Side-chain replacements in an antibody Fv against UPF0102 protein A3850_016365

The target was the UPF0102 protein A3850_016365 from Lewinellaceae.

Target sequence: MKDSQQTGQLGEAIAEGYLHQRGFTIVESSYRYRRAEIDLIALKDETYYFIEVKTRRGLGHGHPTVAFTDAKKKLLAKAAAHFMYTANHEGAFRFDVISIVLHPNGQYDLEHLEDAFFPGLH

Starting Fv, with VH and VL each numbered sequentially: VH: DVQLVESGGGLVQPGGSRKLSCAASGFTLSSYSMHWVRQAPEKGLEWVAYINYVGNSKYYADTVKGRFTISRDNPKNTLFLQMTSLRSEDTAMYYCARLFLREGYAYLYLDVWGAGTTVTVSS VL: DIQLTQSPASLAVSLGQRVTISCRASESLSDDFYNSLQWYQQKPGQPPKLLIYAASNLESGVPARFSGSGSGTDFSLNIHPVEEDDIAMYFCQQIFVNRLTFGGGTKLEIK

Computed backbone of the complex, before any changes:
């Protein structure tokens, strides 16, 4: 399993299992709006969570960088706003990052970065 | 008690259609991705289809692509396989199976299988 | 797609003996990050039942006379001592998240 696409698919499956075990309901995966893509959209306690999943192999490197460019943040905010509009949601929401490092023999480390950024919605 | 029960099999003519159901009990189906696997008489296991837990990601074996559709009704705890344009080579026992992912490890396996339902395509 | 080749296709042994079933993958399943090779038992008229996950881990309730080993492209299921209840088909299986591949199966009989 050395294909970058396969690594990403595995990371999303791990993130989904993690979220489910913590009471989240996943309502969308790979949500696309215009040029933006949100990896996972989850719901818990009437709050929507827009989640970026970052996965990499642990060959001598630490957790993936969680910083986003201002352009990326704006794209994610537009996609999240569109989702909430179509869901008729005017309540709480949050942007999170789930960072996964895959290790030899199939072990992984997972870090859930809650409220990772505020995109300055308009 | 965790269980999967398939239904909807039977005798069907070539070119016909069938919709299989897989009812889950003892667990919440929406928490799991699901697979269909089939086995022709006295043959090995053949993967058929995959659906993720929300139902928006689906994958099919080349042998059934374009003819079969996997779907789920999570509120009813039920998985489906819609089969059309059936051929004699589709004759098999059809199993639904639950995909399990062990926490802390990227270990994936089918931990719960149904007893199967037989589809026979014969003129 | 990864191909799994099982050998032998069938075998018959005496009760109490050792059985080794091989599964060879067309490419490595045990890279640095992911290892998903399973063994399933299927008795006549029954669905498959998980025996071994991730090459060597015994599923709960499976007798200790079953064991799995291997890495890379070469994997084995070992049964010792063989009992009459072990008459079955045995399948190796690998999984990518949204796809599965099964070996062709091995039929075990008692002499």
């Amino acid at each position: 399993m050395k294909d970058s696409q396969q690594t990403g698919q595995l990371g999303e499956a791990i993130a989904e299992g993690y979220l489910h075990q913590r009471g989240f309901t996943i309502v969308e995966s790979s949500y696309r709006y215009r040029r933006a893509e949100i990896d996972l959209i989850a719901l818990k306690d009437e709050t929507y969570y827009f989640i970026e999943v970052k996965t990499r192999r642990g060959l001598g490197h630490g957790h993936p960088t969680v910083a986003f460019t201002d352009a990326k943040k704006k794209l994610l905010a537009k996609a999240a706003a569109h989702f909430m509009y179509t869901a008729n949601h005017e309540g709480a929401f949050r942007f999170d990052v789930i960072s996964i490092v895959l290790h030899p023999n199939g072990q992984y480390d997972l870090e859930h970065l809650e409220d990772a950024f505020f995109p300055g919605l308009h | 008690d965790v269980q999967l029960v398939e239904s909807g099999g039977g005798l069907v003519q070539p070119g016909g259609s069938r919709k299989l159901s897989c009812a889950a009990s003892g667990f919440t189906l929406s928490s799991y991705s699901m697979h269909w696997v089939r086995q022709a008489p006295e043959k090995g296991l053949e993967w058929v289809a995959y659906i993720n837990y929300v139902g928006n990601s689906k994958y099919y074996a080349d042998t059934v692509k374009g003819r079969f559709t996997i779907s789920r009704d999570n509120p009813k705890n039920t998985l489906f396989l819609q089969m059309t344009s059936l051929r004699s080579e589709d004759t098999a026992m059809y199993y639904c199976a639950r995909l399990f992912l062990r926490e802390g490890y990227a270990y994936l396996y089918l931990d719960v299988w149904g007893a199967g339902t037989t589809v026979t395509v014969s003129s | 797609d990864i191909q799994l080749t099982q050998s032998p296709a069938s075998l018959a042994v005496s009760l109490g003996q050792r059985v080794t079933i091989s599964c060879r993958a067309s490419e490595s399943l045990s890279d640095d990050f992911y290892n998903s090779l399973q063994w399933y038992q299927q008795k006549p008229g029954q669905p498959p039942k998980l025996l071994i996950y991730a090459a060597s881990n015994l599923e709960s309730g499976v007798p200790a006379r079953f064991s799995g080993s291997g890495s890379g492209t070469d994997f084995s299921l070992n049964i010792h001592p063989v009992e009459e209840d072990d008459i079955a088909m045995y399948f190796c299986q690998q999984i990518f998240v949204n796809r599965l591949t099964f070996g062709g199966g091995t039929k075990l009989e008692i002499k």

Every structure described here, and every gain, loss or lack of change, was a computational estimate and not a measurement.

1. The starting Fv was the first template, and it received VL V97K in CDR-L3. The valine had rested against L10 and A13 of a target helix. The mutant was a poorer predicted binder and was set aside. The lysine left those residues to lie along target Q5 and Q9, forming a hydrogen bond to Q5, and the salt bridge between VH E103 and target R22 disappeared. The new polar contact probably could not repay the loss of both a nonpolar fit and an ion pair.

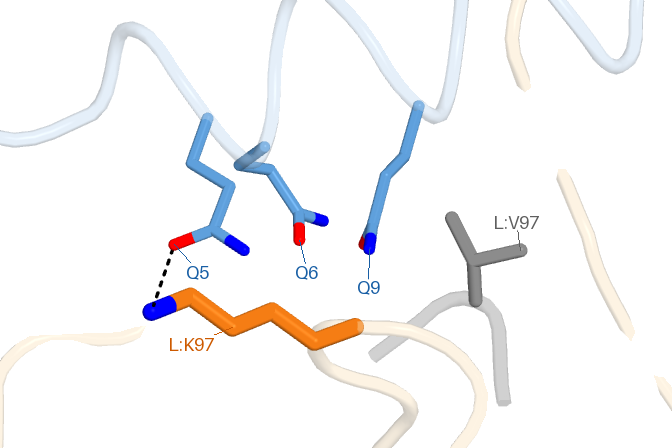
VL V97K near target Q5, Q6 and Q9, with the old binder laid onto the new pose, the old side chain in gray, the new one in orange and target residues in blue. These views use one predicted model apiece and draw its polar contacts as dashes; some don't hold up in repeat predictions, and the text doesn't count them.

2. VH Y53F removed the hydroxyl from a CDR-H2 tyrosine that lay against target E16, farther along the same helix. Predicted binding was essentially unchanged, and the template was kept. The phenylalanine still met E16 and also reached target I26. The hydroxyl appeared to contribute little, and the added nonpolar contact brought no evident benefit.

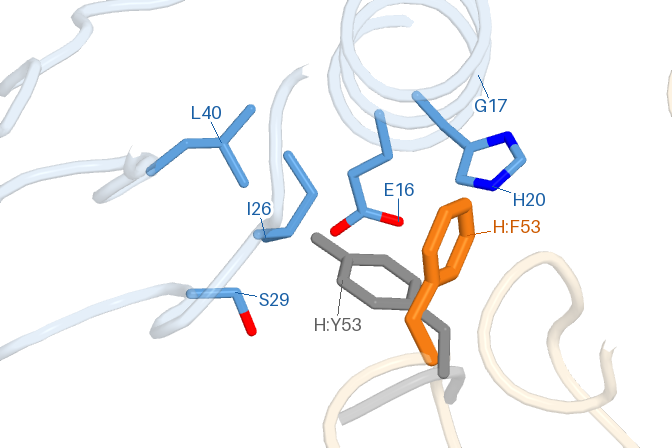
VH Y53F with target E16, G17, H20, I26, S29 and L40.

3. VL V97W put a large aromatic ring in place of the valine that touched target L10 and A13. This mutant underperformed in silico and was dropped. The tryptophan preserved both contacts and added packing and a hydrogen bond with target Q9, so the contacts alone did not explain the decline. Together with the lysine result, it suggested that this part of the helix suited a compact side chain.

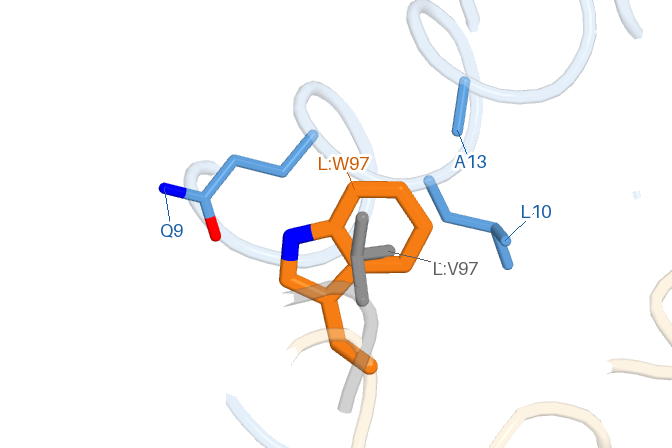
VL V97W with target Q9, L10 and A13.

4. Two replacements were combined in VH Y105G + VL D31N. The tyrosine, in CDR-H3, had leaned on and hydrogen-bonded to Q107 of a target strand, while the CDR-L1 aspartate had only grazed target K2 and R57. Predicted binding was far weaker, and the template stayed as it was. The mutant could not be placed reliably on the target, so no new contacts could be read. Loss of the tyrosine was a plausible cause, given its closer involvement, but the two effects could not be separated.

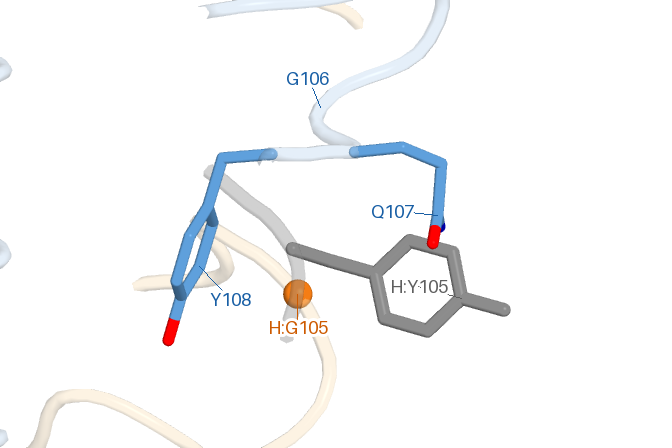
VH Y105G with target G106, Q107 and Y108.

5. In VH S31G + VL D31E, the CDR-H1 serine had been in marginal contact with target H20, and the aspartate with target K2 and R57. The modelled interface improved, and this mutant became the template. The glycine remained at the fringe of H20, whereas the glutamate formed a hydrogen bond to R57 through its backbone. VL Y34 gained contact with target L102, although VL D32 came close to the similarly charged target D3. A better seating of CDR-L1 may have outweighed that repulsion, but neither replacement was tested alone and neither could take the credit.

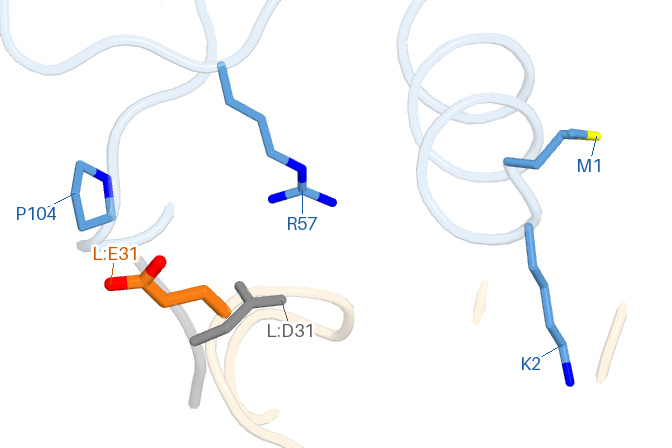
VL D31E with target M1, K2, R57 and P104.

6. VH Y105K replaced a tyrosine that, in the new template, covered target G106 and Q107 and was hydrogen-bonded to Q107. The result was a poorer predicted binder, which was not carried forward. The lysine still lay against Q107 but lost the hydrogen bond and the contact with G106. Elsewhere, VL F33 settled against target R57 and VL V97 lost touch with target A13. A flexible chain was probably an inadequate substitute for a flat ring over this strand.

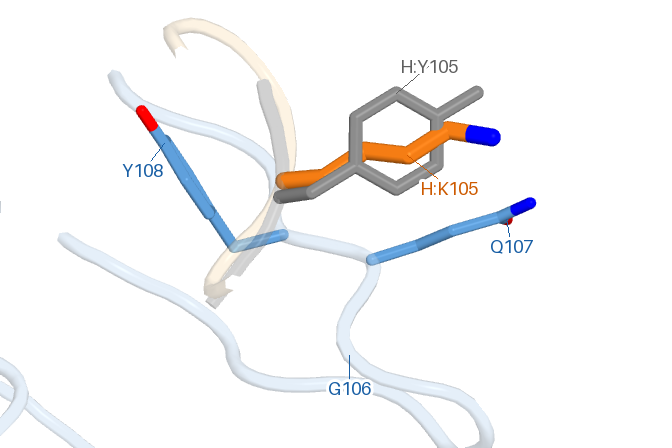
VH Y105K with target G106, Q107 and Y108.

7. VH Y105D exchanged the same tyrosine, with its hold on target G106 and Q107, for a short acidic residue. The modelled interface deteriorated sharply, and the tyrosine was retained. As with lysine, only packing against Q107 survived at this position, and VL V97 parted from target A13. The contacts did not account for the larger penalty, though aspartate offers less nonpolar surface and is costly to withdraw from water. The result strengthened the suspicion that removing Y105 had harmed mutant 4.

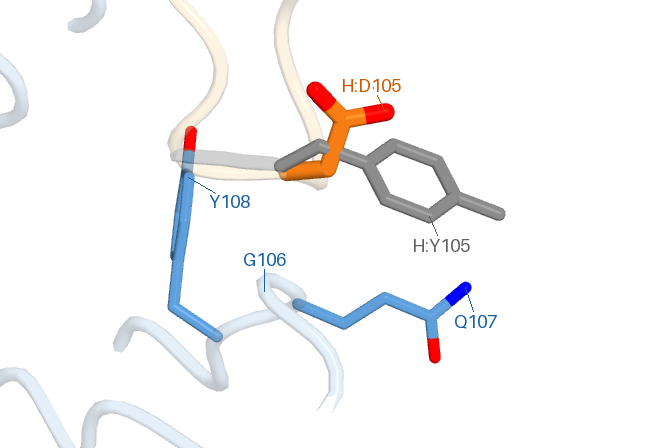
VH Y105D with target G106, Q107 and Y108.

8. VH G104H added a side chain to a CDR-H3 glycine whose backbone was hydrogen-bonded to target Y108. Predicted binding was weaker, so the template was unchanged. The histidine kept the backbone bonding but made no contact of its own, while VL Y34 gained target Q6 and VL V97 lost target A13. Glycine can adopt backbone angles that strain other residues, and the loop may have relied on this freedom to pair with the strand.

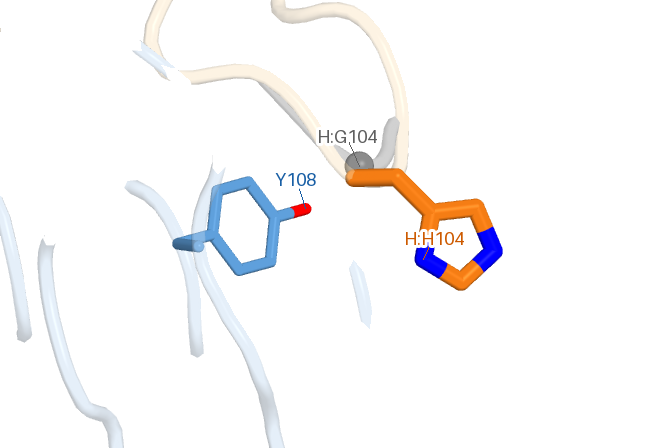
VH G104H with target Y108.

9. The mutant VL Y34A + VL V97Y altered CDR-L1 and CDR-L3 together. Y34 had contacted target L10, R57, L102 and G106, with a hydrogen bond to R57, and V97 had contacted target L10 and A13. The pair underperformed in silico and was discarded. The alanine merely brushed L10, and the new tyrosine lay against target Q9 instead of the valine's partners. VL D32 no longer sat close to target D3, but any relief was apparently insufficient. Both replacements had loosened the cover over L10, and either could have contributed to the decline.

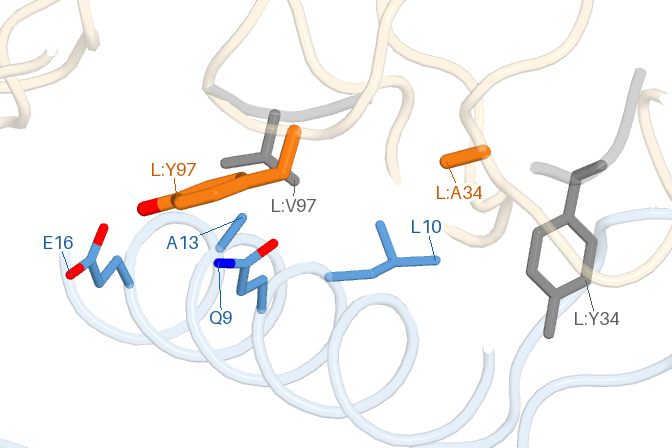
VL Y34A + VL V97Y with target Q9, L10, A13 and E16, the old binder laid onto the new pose.

10. VH L101M + VH G104R changed two positions in CDR-H3. The leucine had nestled against target A13 and I14, and the glycine had bonded to target Y108 through its backbone. This mutant was a poorer predicted binder than the template, which was kept. Methionine and arginine reproduced the contacts of their predecessors, but VL Y34 lost target L102 and VL V97 lost target A13. The decline resembled that of VH G104H and might again have reflected the loss of glycine, leaving the effect of methionine unresolved.

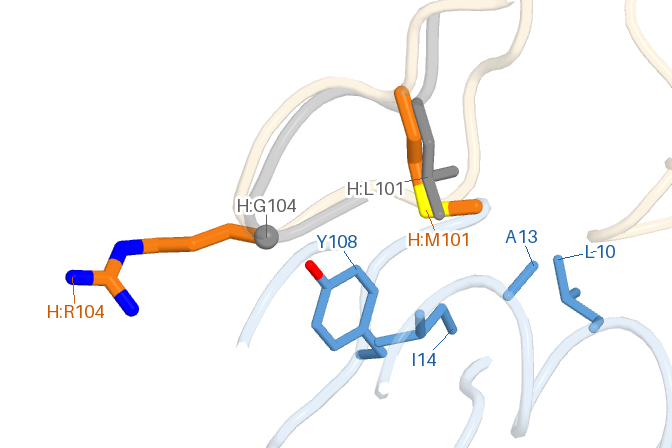
VH L101M + VH G104R with target L10, A13, I14 and Y108.

11. VH G31V placed a branched side chain where the template's glycine had scarcely reached target H20. The modelled interface deteriorated, and the glycine stayed. The valine made fuller contact with H20, while VL V97 lost target A13. Bulk at this edge may have shifted the Fv slightly or constrained CDR-H1, so that closer local packing did not benefit the whole complex.

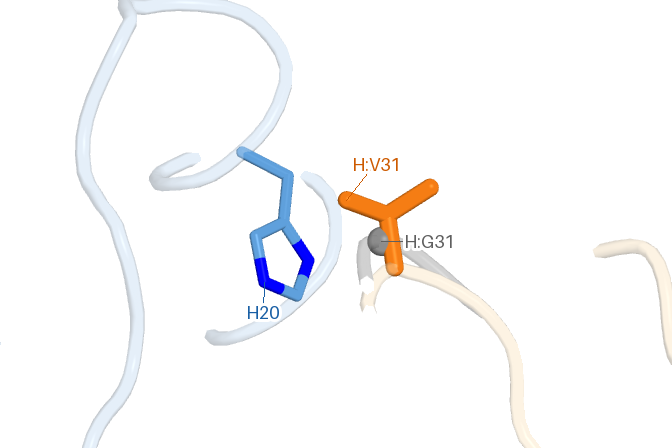
VH G31V with target H20.

12. VH G104W introduced the largest side chain at the glycine whose backbone paired with target Y108. It underperformed in silico and was not adopted. The backbone hydrogen bonds persisted, but the ring found no additional partner. VL F33 gained target R57, while VL Y34 lost target L102 and VL V97 lost target A13. Every mutant lacking this glycine had now fallen behind with its bonds to Y108 intact, which pointed to a requirement of loop shape or space.

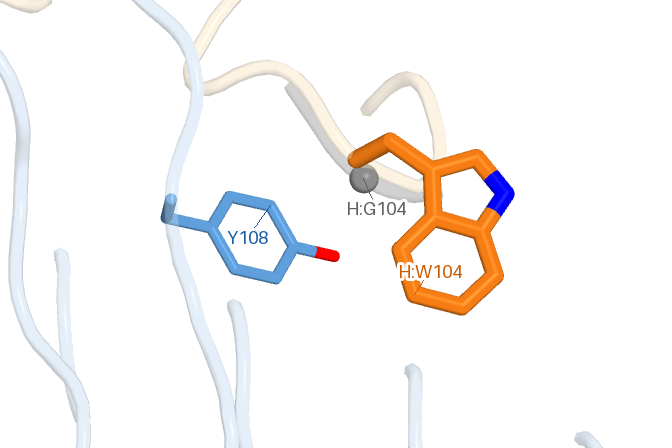
VH G104W with target Y108.

13. VH Y53P substituted proline for the CDR-H2 tyrosine lying against target E16. The mutant outperformed the template in silico and replaced it. Proline maintained the contact with E16 and added no others, so the gain had no obvious explanation in the contacts. Its ring restricts the backbone and may have held CDR-H2 in a shape suited to the target. That reading agreed with the neutral phenylalanine, which would have supplied no such restraint.

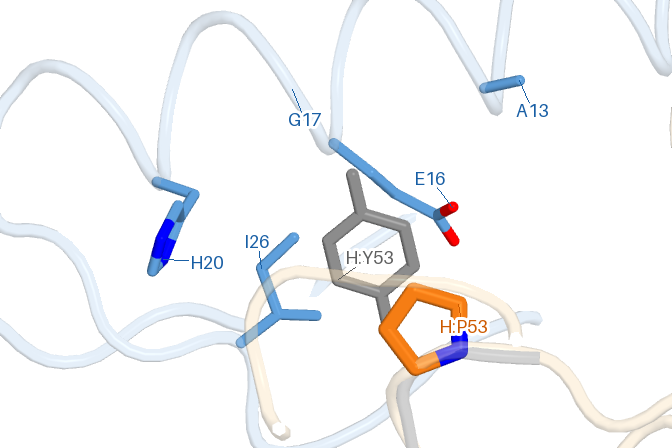
VH Y53P with target A13, E16, G17, H20 and I26.

14. VL F33I replaced a CDR-L1 phenylalanine that, in this template, made only glancing contact with target R57. The mutant performed about equally well in silico, and the template was left alone. The isoleucine lay against target L102 instead. This peripheral position seemed to tolerate either an aromatic or an aliphatic residue.

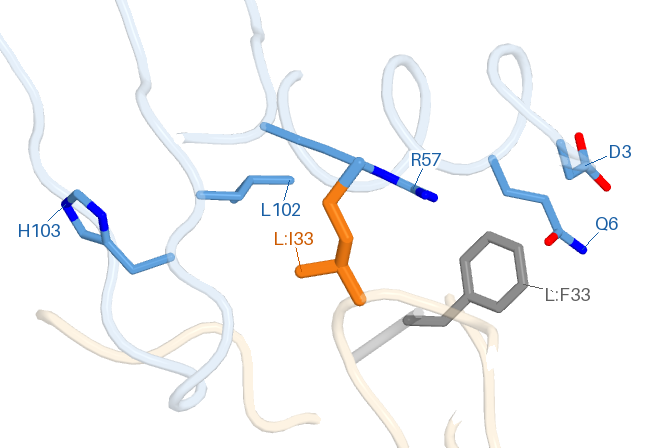
VL F33I with target D3, Q6, R57, L102 and H103.

15. VH P53R put a long basic side chain in place of the proline that touched target E16. Predicted binding was weaker, and the proline was retained. The arginine lay along E16 and formed a salt bridge with it, while VL F33 gained target L102 and VL V97 gained target Q9. These additions did not explain the loss. An ion pair must compete with hydration, and this one may have been worth less than the backbone restraint of proline.

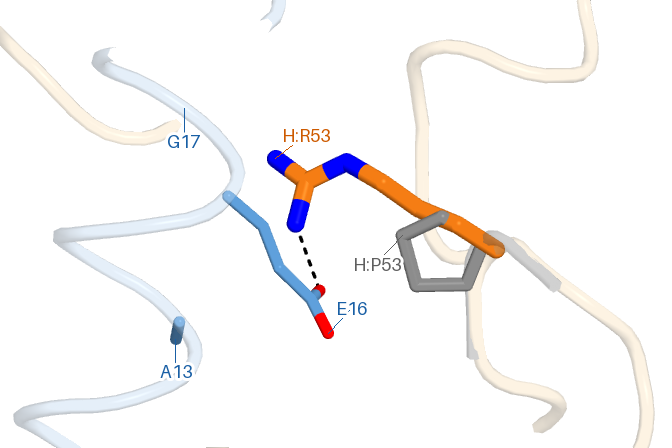
VH P53R with target A13, E16 and G17.

The best design was mutant 13, which carried VH S31G + VH Y53P + VL D31E. It was a far better predicted binder than the starting Fv, and its interface was modelled with confidence. The hydrogen bond from VL E31 to target R57 was not evident in this final model, and VL D32 remained near target D3.

Final Fv: VH: DVQLVESGGGLVQPGGSRKLSCAASGFTLSGYSMHWVRQAPEKGLEWVAYINPVGNSKYYADTVKGRFTISRDNPKNTLFLQMTSLRSEDTAMYYCARLFLREGYAYLYLDVWGAGTTVTVSS VL: DIQLTQSPASLAVSLGQRVTISCRASESLSEDFYNSLQWYQQKPGQPPKLLIYAASNLESGVPARFSGSGSGTDFSLNIHPVEEDDIAMYFCQQIFVNRLTFGGGTKLEIK

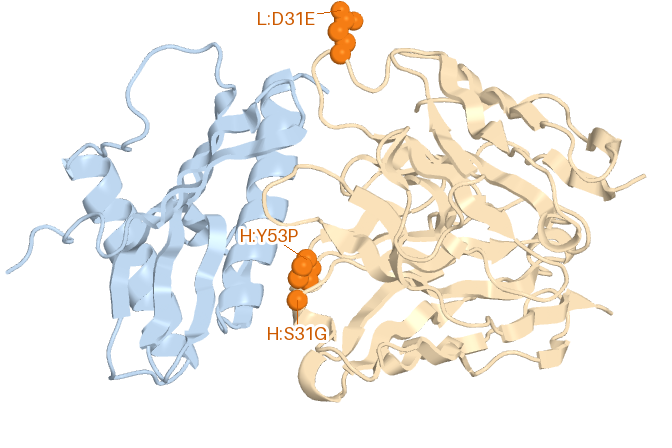
The final complex, with the target in pale blue, the binder in pale orange and the side chains that differ from the start as orange spheres.

For this target, the predictions favored a binder that paired CDR-H3 with the strand from G106 to Y108 and covered the helix face at L10, A13 and I14. At the strand, VH G104 and A106 supplied backbone hydrogen bonds, with glycine preferred at 104 and tyrosine at 105, where it met target Q107. At the helix, the favored design kept a compact valine at VL 97, alongside VH L101 and VL Y34, although those two were changed only in double mutants. Proline was preferred at VH 53, beside target E16, and glycine over valine at VH 31, beside target H20. Other contacts were retained but never directly tested: VH N52 and N56 with target S29, VH V54 with target I26 and V27, VH E103 with target R22, and VL F96 with target Q6.

The predictions disfavored bulky residues at VH 104, charged residues at VH 105, and long or large residues at VL 97. An extra hydrogen bond or salt bridge was not enough to make a better predicted binder when it came at the likely expense of fit or loop shape.